The target was the GXGXG motif protein from Rosistilla.

Target sequence: MSDEAKSESLATIDISELDAGEVLERLRAVEMPETIDHDTPSIELRRARGGDNLLMGLDKPWRIDVRGTLGDYALAFNRLAHVRVRGSVGDGLGESMVSGAVRVHGNAGVGVGVAMTGGTLAVYGNAGDGCAAALRGGEVFVRGDVGHNAAHGALHGTLVIGGDAGMNLGEAMMDAMIFIRGRIGSLGQGVAELPLIPKDSVRLGLLLINAGIRGDAKDFRRIVPQRVFDEEQRRKGVIGHPSWR

Starting minibinder sequence: MSEYVDEIFEGSKNLAEVVDLVKYLKDEKGVPKDEADEIFVEVLEKIKEEIGSKSELIDKMFNAFKNNPDIIL

Modelled complex:
């Protein structure tokens, strides 16, 4: 039986001997119900043994539950699928993801969520260097630690770090935002640290709930582009000290 | 063929858009699969050249993608 909300599997596929193309062929052969929604049972992939390039380019709203580990570039270019991986993954998890949701219970390597344009990517363990680099939209959540250069060059979107971050956090970040609970090795160029404010606390609380992670939003700080920091200081001066009084 | 490569390379802002445009050529314009795969690989090579790859991670990423067009597209 599935662990997820008492749902039965639509199919169970042993992928221990299958390459990336064969896994996709097996997925496409599964009989799909007329309506796919949150209550639709998952397709179970069993005995994932760390193979690379698995589940790339998923373009249907599949719900997939992976038992075991995946290798590098798992779920790259995911467009619609909702995938849970019960083990760890390698480098490049969710590269260029467009939409859908990916949740990894274990650790991930370098380059988690690089160049995502949308969707939700959650790692419940630790992630390596370059997490959420070049992010263009969507949300990346790491419950544990991230390495160096997280959110480097991120244009839009949100990165949430439950643990510590390494060096150069947020370097060259444009309109993205980082929420972090733990220690920061160093801030990158072009960003500043700000305390959490009430509306960000609500937003972060919703992100944590959506990621399926319990936590207290008030323990986080935010890292923002220097431009956003400067704009908020000007607004505080105008709003918080009105000359009309 | 090389015309499509240049058009996609110049018109794309990220790798997901490259994939979308190549899939469009395959699915809507009737470009054969083998030809679409070659277009995809050539666009990736142009992007990598423009980036001027200096990292092992970038090399690894492009190699993974250019060797798997049949599963990405």
């Amino acid at each position: 039986m599935s662990d997820e909300a008492k749902s039965e599997s639509l199919a169970t596929i042993d992928i221990s001997e299958l390459d990336a193309g064969e896994v996709l062929e097996r997925l496409r052969a599964v009989e799909m119900p007329e309506t796919i929604d949150h209550d639709t049972p998952s397709i179970e992939l069993r005995r994932a043994r760390g193979g690379d390039n698995l589940l790339m380019g998923l373009d249907k709203p599949w719900r997939i539950d992976v038992r075991g580990t995946l290798g590098d570039y798992a779920l790259a270019f995911n467009r619609l699928a909702h995938v849970r991986v019960r083990g760890s993954v390698g480098d490049g998890l969710g590269e260029s993801m467009v939409s859908g949701a990916v949740r990894v219970h274990g650790n991930a390597g370098v380059g988690v969520g690089v160049a995502m344009t949308g969707g939700t990517l959650a790692v419940y363990g630790n992630a390596g260097d370059g997490c959420a680099a070049a992010l263009r939209g969507g949300e990346v959540f790491v419950r544990g630690d991230v390495g160096h250069n997280a959110a480097h060059g991120a244009l839009h979107g949100t990165l949430v770090i439950g643990g510590d971050a390494g060096m150069n956090l947020g370097e060259a970040m444009m309109d993205a935002m980082i929420f972090i609970r733990g220690r920061i090795g160093s801030l990158g160029q072009g960003v500043a640290e700000l305390p959490l404010i009430p509306k960000d606390s609500v937003r972060l609380g919703l992100l944590l709930i959506n990621a399926g992670i319990r936590g207290d939003a008030k323990d986080f700080r935010r890292i923002v582009p220097q431009r956003v920091f400067d704009e908020e200081q000007r607004r505080k001066g105008v709003i918080g000290h009105p000359s009309w009084r | 063929m090389s015309e499509y490569v240049d058009e996609i390379f110049e018109g794309s802002k990220n790798l997901a858009e490259v994939v979308d445009l190549v899939k469009y050529l395959k699915d809507e314009k009737g470009v054969p699969k083998d030809e679409a795969d070659e277009i995809f690989v050539e666009v990736l090579e142009k992007i990598k050249e423009e980036i001027g790859s200096k990292s092992e991670l970038i090399d690894k990423m492009f190699n993974a993608f250019k060797n798997n067009p049949d599963i990405i597209l």

None of these binders was made or assayed; all structures and binding effects were predicted.

In trial 1, N14D, A16W, I71V and I72W were predicted to hinder binding severely. In the starting binder, N14 lay against target R136, A16 formed a backbone hydrogen bond with target R79, and the loop residues I71 and I72 shared target M56. Two tryptophans may have been too bulky, but the variant could not be placed reliably, so its contacts were unknown. The starting sequence remained the working design.

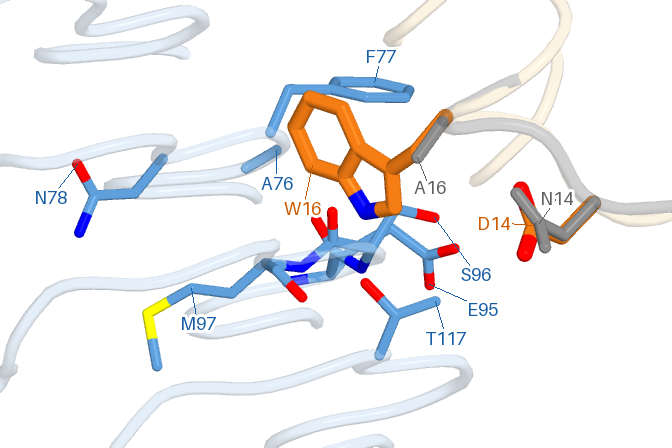
A16W and N14D overlaid on the earlier pose near target F77, S96 and T117, with old side chains gray, new ones orange and target residues blue. In every panel, a dashed line is a polar contact in that particular model; the text goes by what most predictions agree on, which may be fewer bonds.

Trial 2 introduced D6N, A16K, E38K and F65I, and predicted binding was greatly diminished. Binder D6 and E38 had no persistent target contacts, whereas F65, on helix 4, nestled among target M56, Y73, A76, F77 and E95. No dependable complex emerged. Loss of the aromatic ring, or a lysine near the positive target R79, could have contributed.

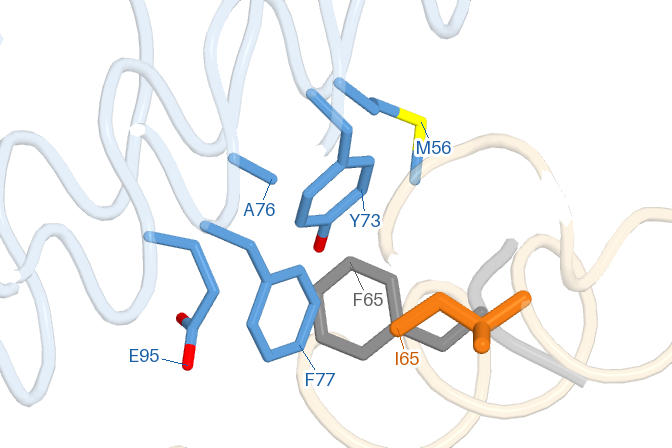
F65I overlaid on the earlier pose among target M56, Y73 and F77.

In trial 3, the predicted binding change for N14H, L15E, V19M and K60E was a large decrease. Binder L15 and V19, on helix 2, had covered target F77, and K60 had formed salt bridges with target D72 and D91. The new binding mode was uncertain, but glutamates plausibly suited neither the aromatic surface nor the acidic pair.

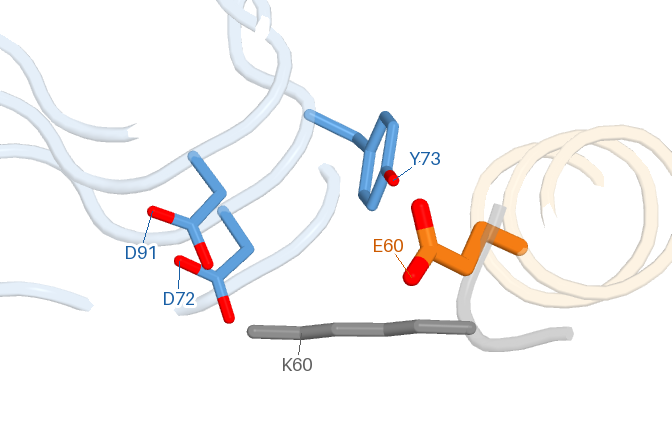
K60E superimposed on the earlier pose beside target D72, Y73 and D91.

The trial 4 variant, with N14E, A16S, E38K and F65V, was expected to bind far less tightly than the working design. Valine would fill little of the space that binder F65 occupied by target Y73 and F77. Without a trustworthy pose, however, the loss could not be assigned to any one mutation.

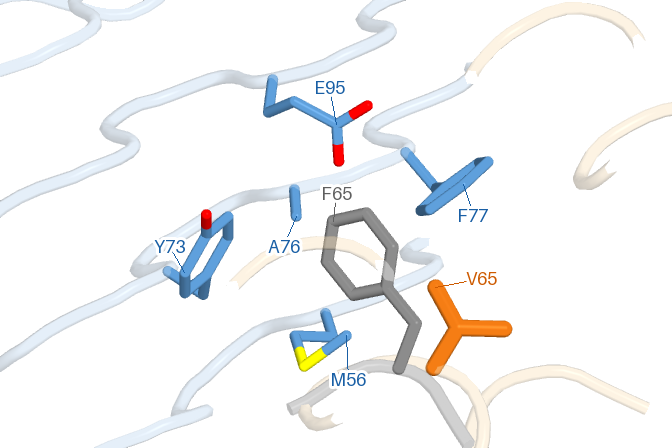
F65V with target M56, Y73, A76, F77 and E95.

In trial 5, A16S, K23R, M61R and A64L were predicted to impair binding greatly. Binder K23 had paired with target D59, while M61 and A64 on helix 4 rested on target Y73. Larger side chains may have crowded that tyrosine, although the modelled complex was too uncertain to show this.

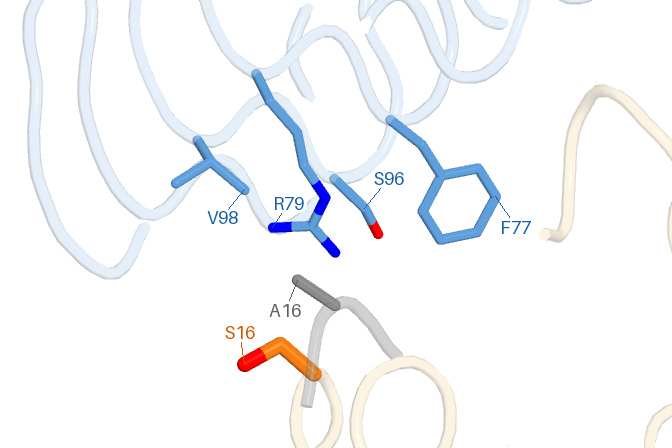
A16S overlaid on the earlier pose near target F77, R79 and V98.

Trial 6 made E38K alone, and predicted binding was diminished. Neither residue at this helix 3 position touched the target consistently, so contacts did not explain the result. The charge reversal may have disturbed the binder's own electrostatics, and could have added to the losses in trials 2 and 4.

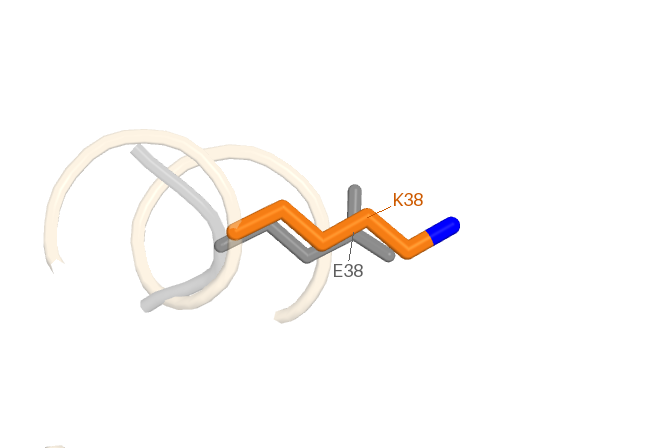
E38K, with no target residue near enough to be drawn.

For D37M, E49K, M61A and I71L in trial 7, the computed change in binding was a steep decrease. Binder D37 and E49, on helix 3, lacked stable target contacts. Binder M61 had met target Y73 and E95, and I71 had met target A20, G21, L24 and M56. Shortening the methionine might have left a gap, but the pose was unreliable and the four effects were inseparable.

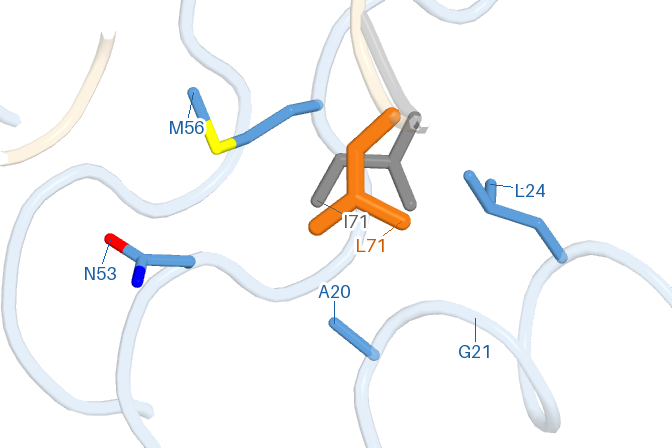
I71L with target A20, G21, L24 and M56.

With V19I, L57V, A64Q and I71K, the trial 8 variant was expected to bind much more weakly than the working design. The original residues had made nonpolar contacts with target F77, V110, Y73 and M56, respectively. No convincing pose was found; a lysine charge on the hydrophobic patch around target M56 was one plausible cost.

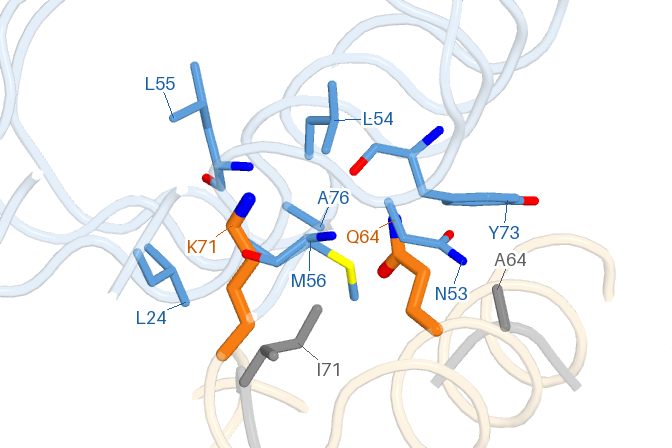
I71K and A64Q superimposed on the earlier pose near target L24, M56 and Y73.

In trial 9, L15R, V19W, D20E and I71L were predicted to hinder binding strongly. Charge and bulk replaced the two aliphatic helix 2 residues on target F77, and the acid that had paired with target R79 grew longer. These changes may have unseated the helix, although the new contacts could not be established.

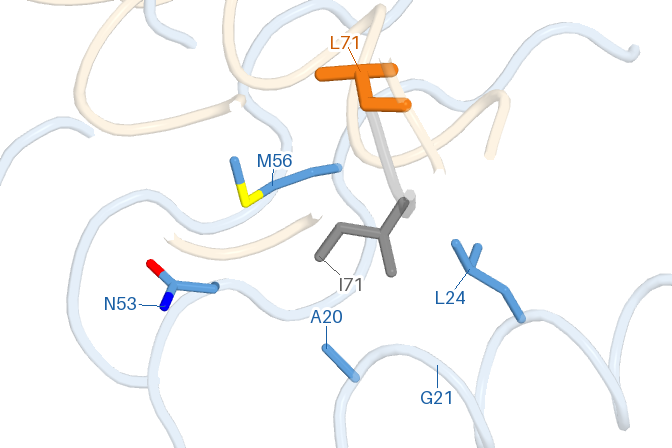
I71L overlaid on the earlier pose near target A20, L24 and M56.

Trial 10 introduced only N14Y, and modelled binding fell sharply. The asparagine had lain against target R136 from the loop preceding helix 2, and its replacement was enough to leave the complex poorly defined. This suggested that the loop could not accommodate a large aromatic ring there.

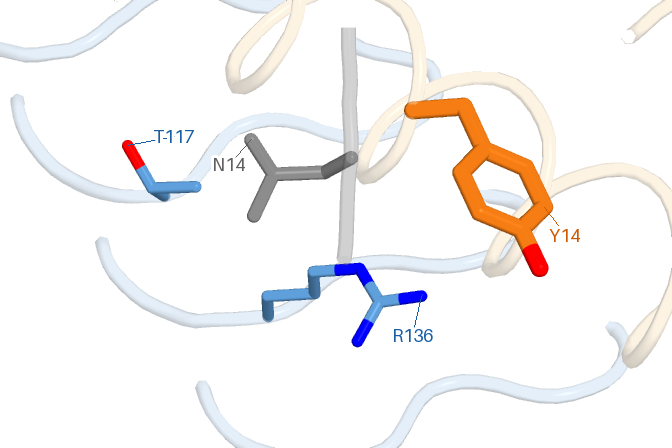
N14Y superimposed on the earlier pose beside target T117 and R136.

In trial 11, the predicted binding change for N14S, D37E, L57H and D70H was an increase. Binder S14 retained the contact with target R136, and H57 on helix 4 retained that with target V110, while positions 37 and 70 still had no lasting target partner. Binder N68 gained a contact with target M56. Target R79 lost its backbone hydrogen bond with binder A16, but also its proximity to the like-charged binder K23. Reduced repulsion may have helped, though no single mutation could be credited. This variant became the working design.

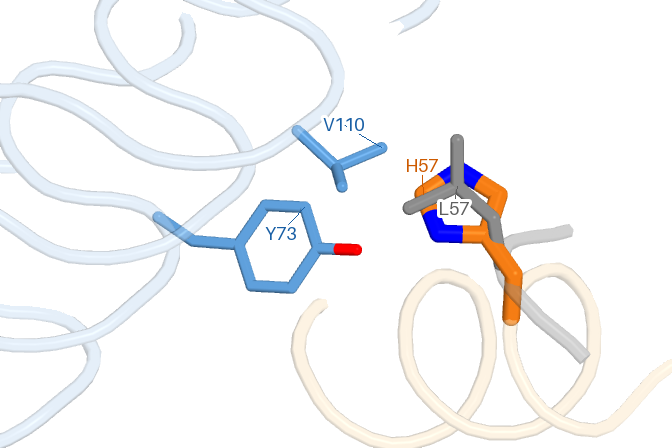
L57H with target Y73 and V110.

The A16D variant of trial 12 was expected to bind less tightly than the working design. The helix 2 alanine had only grazed the target, whereas aspartate formed a backbone hydrogen bond with target R79 and leaned on target V98. Binder N68 lost its contact with target M56. Stripping water from a carboxylate beside a valine may have cost more than the added contacts returned, and A16 was kept.

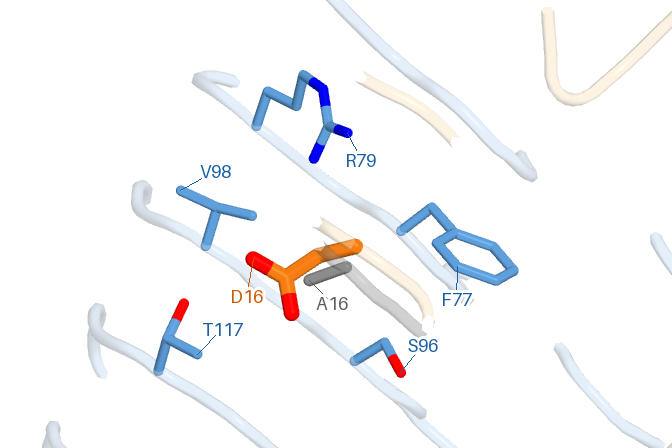
A16D with target F77, R79 and V98.

In trial 13, L15F, F65Y, N68S and I71R were predicted to weaken binding greatly. All four original residues had touched target M56 or F77. An added hydroxyl at binder position 65 and a charge at 71 would be difficult to bury on this nonpolar surface, but no reliable structure supported either explanation.

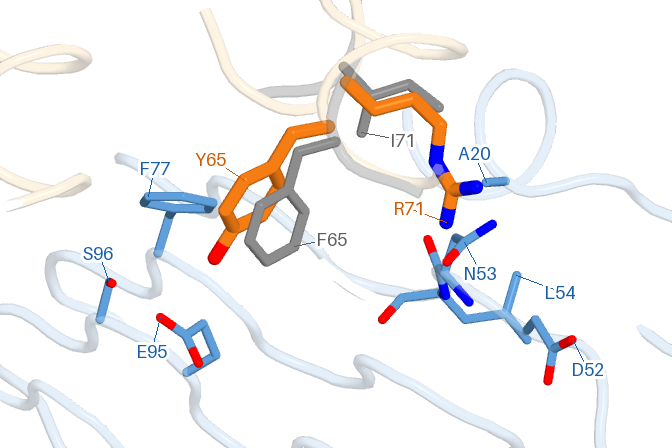
F65Y and I71R overlaid on the earlier pose near target A20, F77 and E95.

Trial 14 combined S14D, H57R, M61R and the reversion H70D, and predicted binding was reduced. Binder D14 added a salt bridge with target R136, and R61 added one with target E95 while staying on target Y73. Binder R57 still met target V110, and position 70 remained without a regular partner. However, binder F65 lost contact with target A76. The new ion pairs may not have repaid the cost of burying charges and disturbing nearby packing.

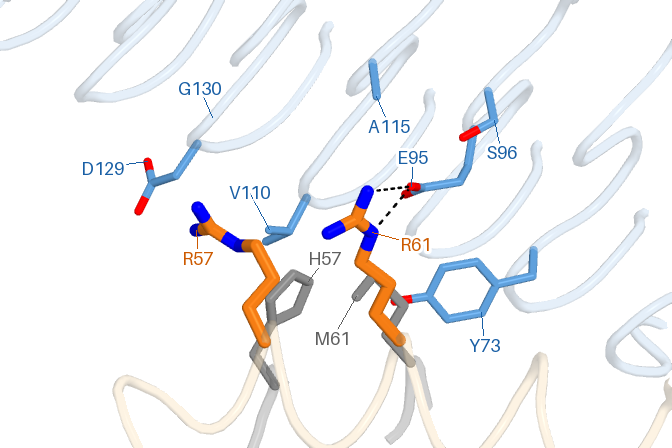
M61R and H57R with target Y73, E95 and V110.

For K13A, A16T, K60E and F65L in trial 15, the computed effect on binding was a large decrease. Binder K13 had made a backbone hydrogen bond with target R136, and the variant's placement was unresolved. As in earlier trials, an acid facing target D72 and D91, or removal of the binder's F65 ring, was a likely liability, though neither was tested alone.

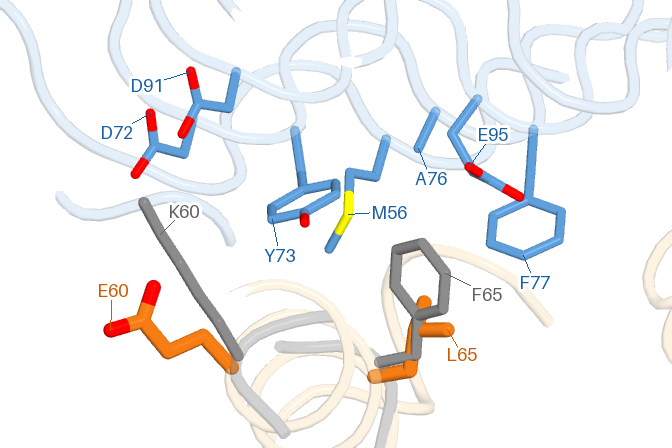
F65L and K60E superimposed on the earlier pose near target D72, Y73, F77 and D91.

The I71L variant of trial 16 was expected to bind far more tightly than the working design. In the binder's C-terminal loop, isoleucine had contacted target A20, G21 and M56; leucine kept A20 and M56 and reached target L24 in place of G21. Binder N68 no longer touched target M56. Because leucine branches farther from the backbone, it may have fitted this hydrophobic patch better. The losses in trials 7 and 9 therefore probably arose from the accompanying mutations, although those trials used the starting background. I71L was retained.

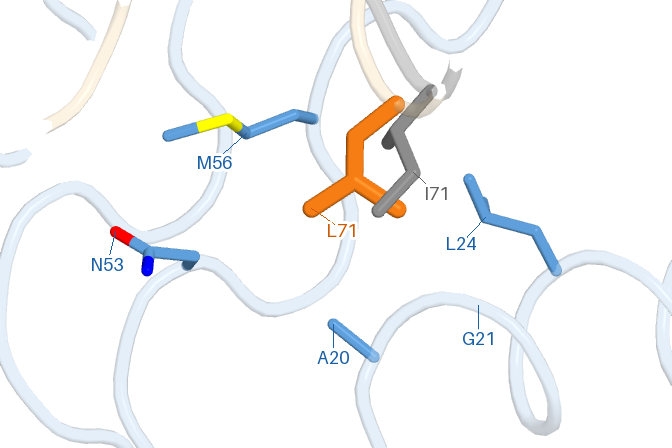
I71L beside target A20, G21, L24 and M56.

The best design carried N14S, D37E, L57H, D70H and I71L. It had a confidently modelled interface and was predicted to bind far better than the starting binder.

Final sequence: MSEYVDEIFEGSKSLAEVVDLVKYLKDEKGVPKDEAEEIFVEVLEKIKEEIGSKSEHIDKMFNAFKNNPHLIL

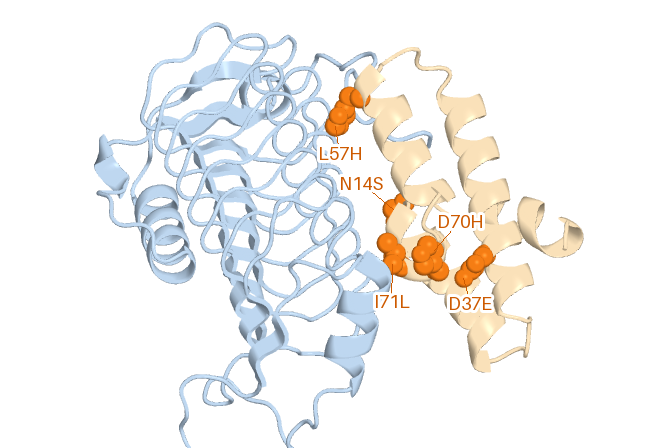
The final complex, with the target pale blue, the binder pale orange and side chains differing from the start as orange spheres.

Overall, the predictions favored a hydrophobic core over target M56, Y73 and F77, comprising the binder's aromatic F65, aliphatic L15, V19 and I72, flexible M61 and small A64. The clearest single gain came from leucine at binder position 71, against target A20, L24 and M56. Around this core, the favored design kept complementary charges, with binder K60 facing target D72 and D91, D20 facing target R79, and K23 facing target D59. It also kept the K13 backbone hydrogen bond and a small polar residue at position 14 by target R136, and accepted histidine at 57 against target V110.

Single mutations argued against tyrosine at binder position 14, aspartate at 16 and lysine at 38. Combined mutations argued, less directly, against replacing F65, reversing the charge of K60, or placing charges at 15, 61 or 71. Additional salt bridges or hydrogen bonds did not ensure better predicted binding.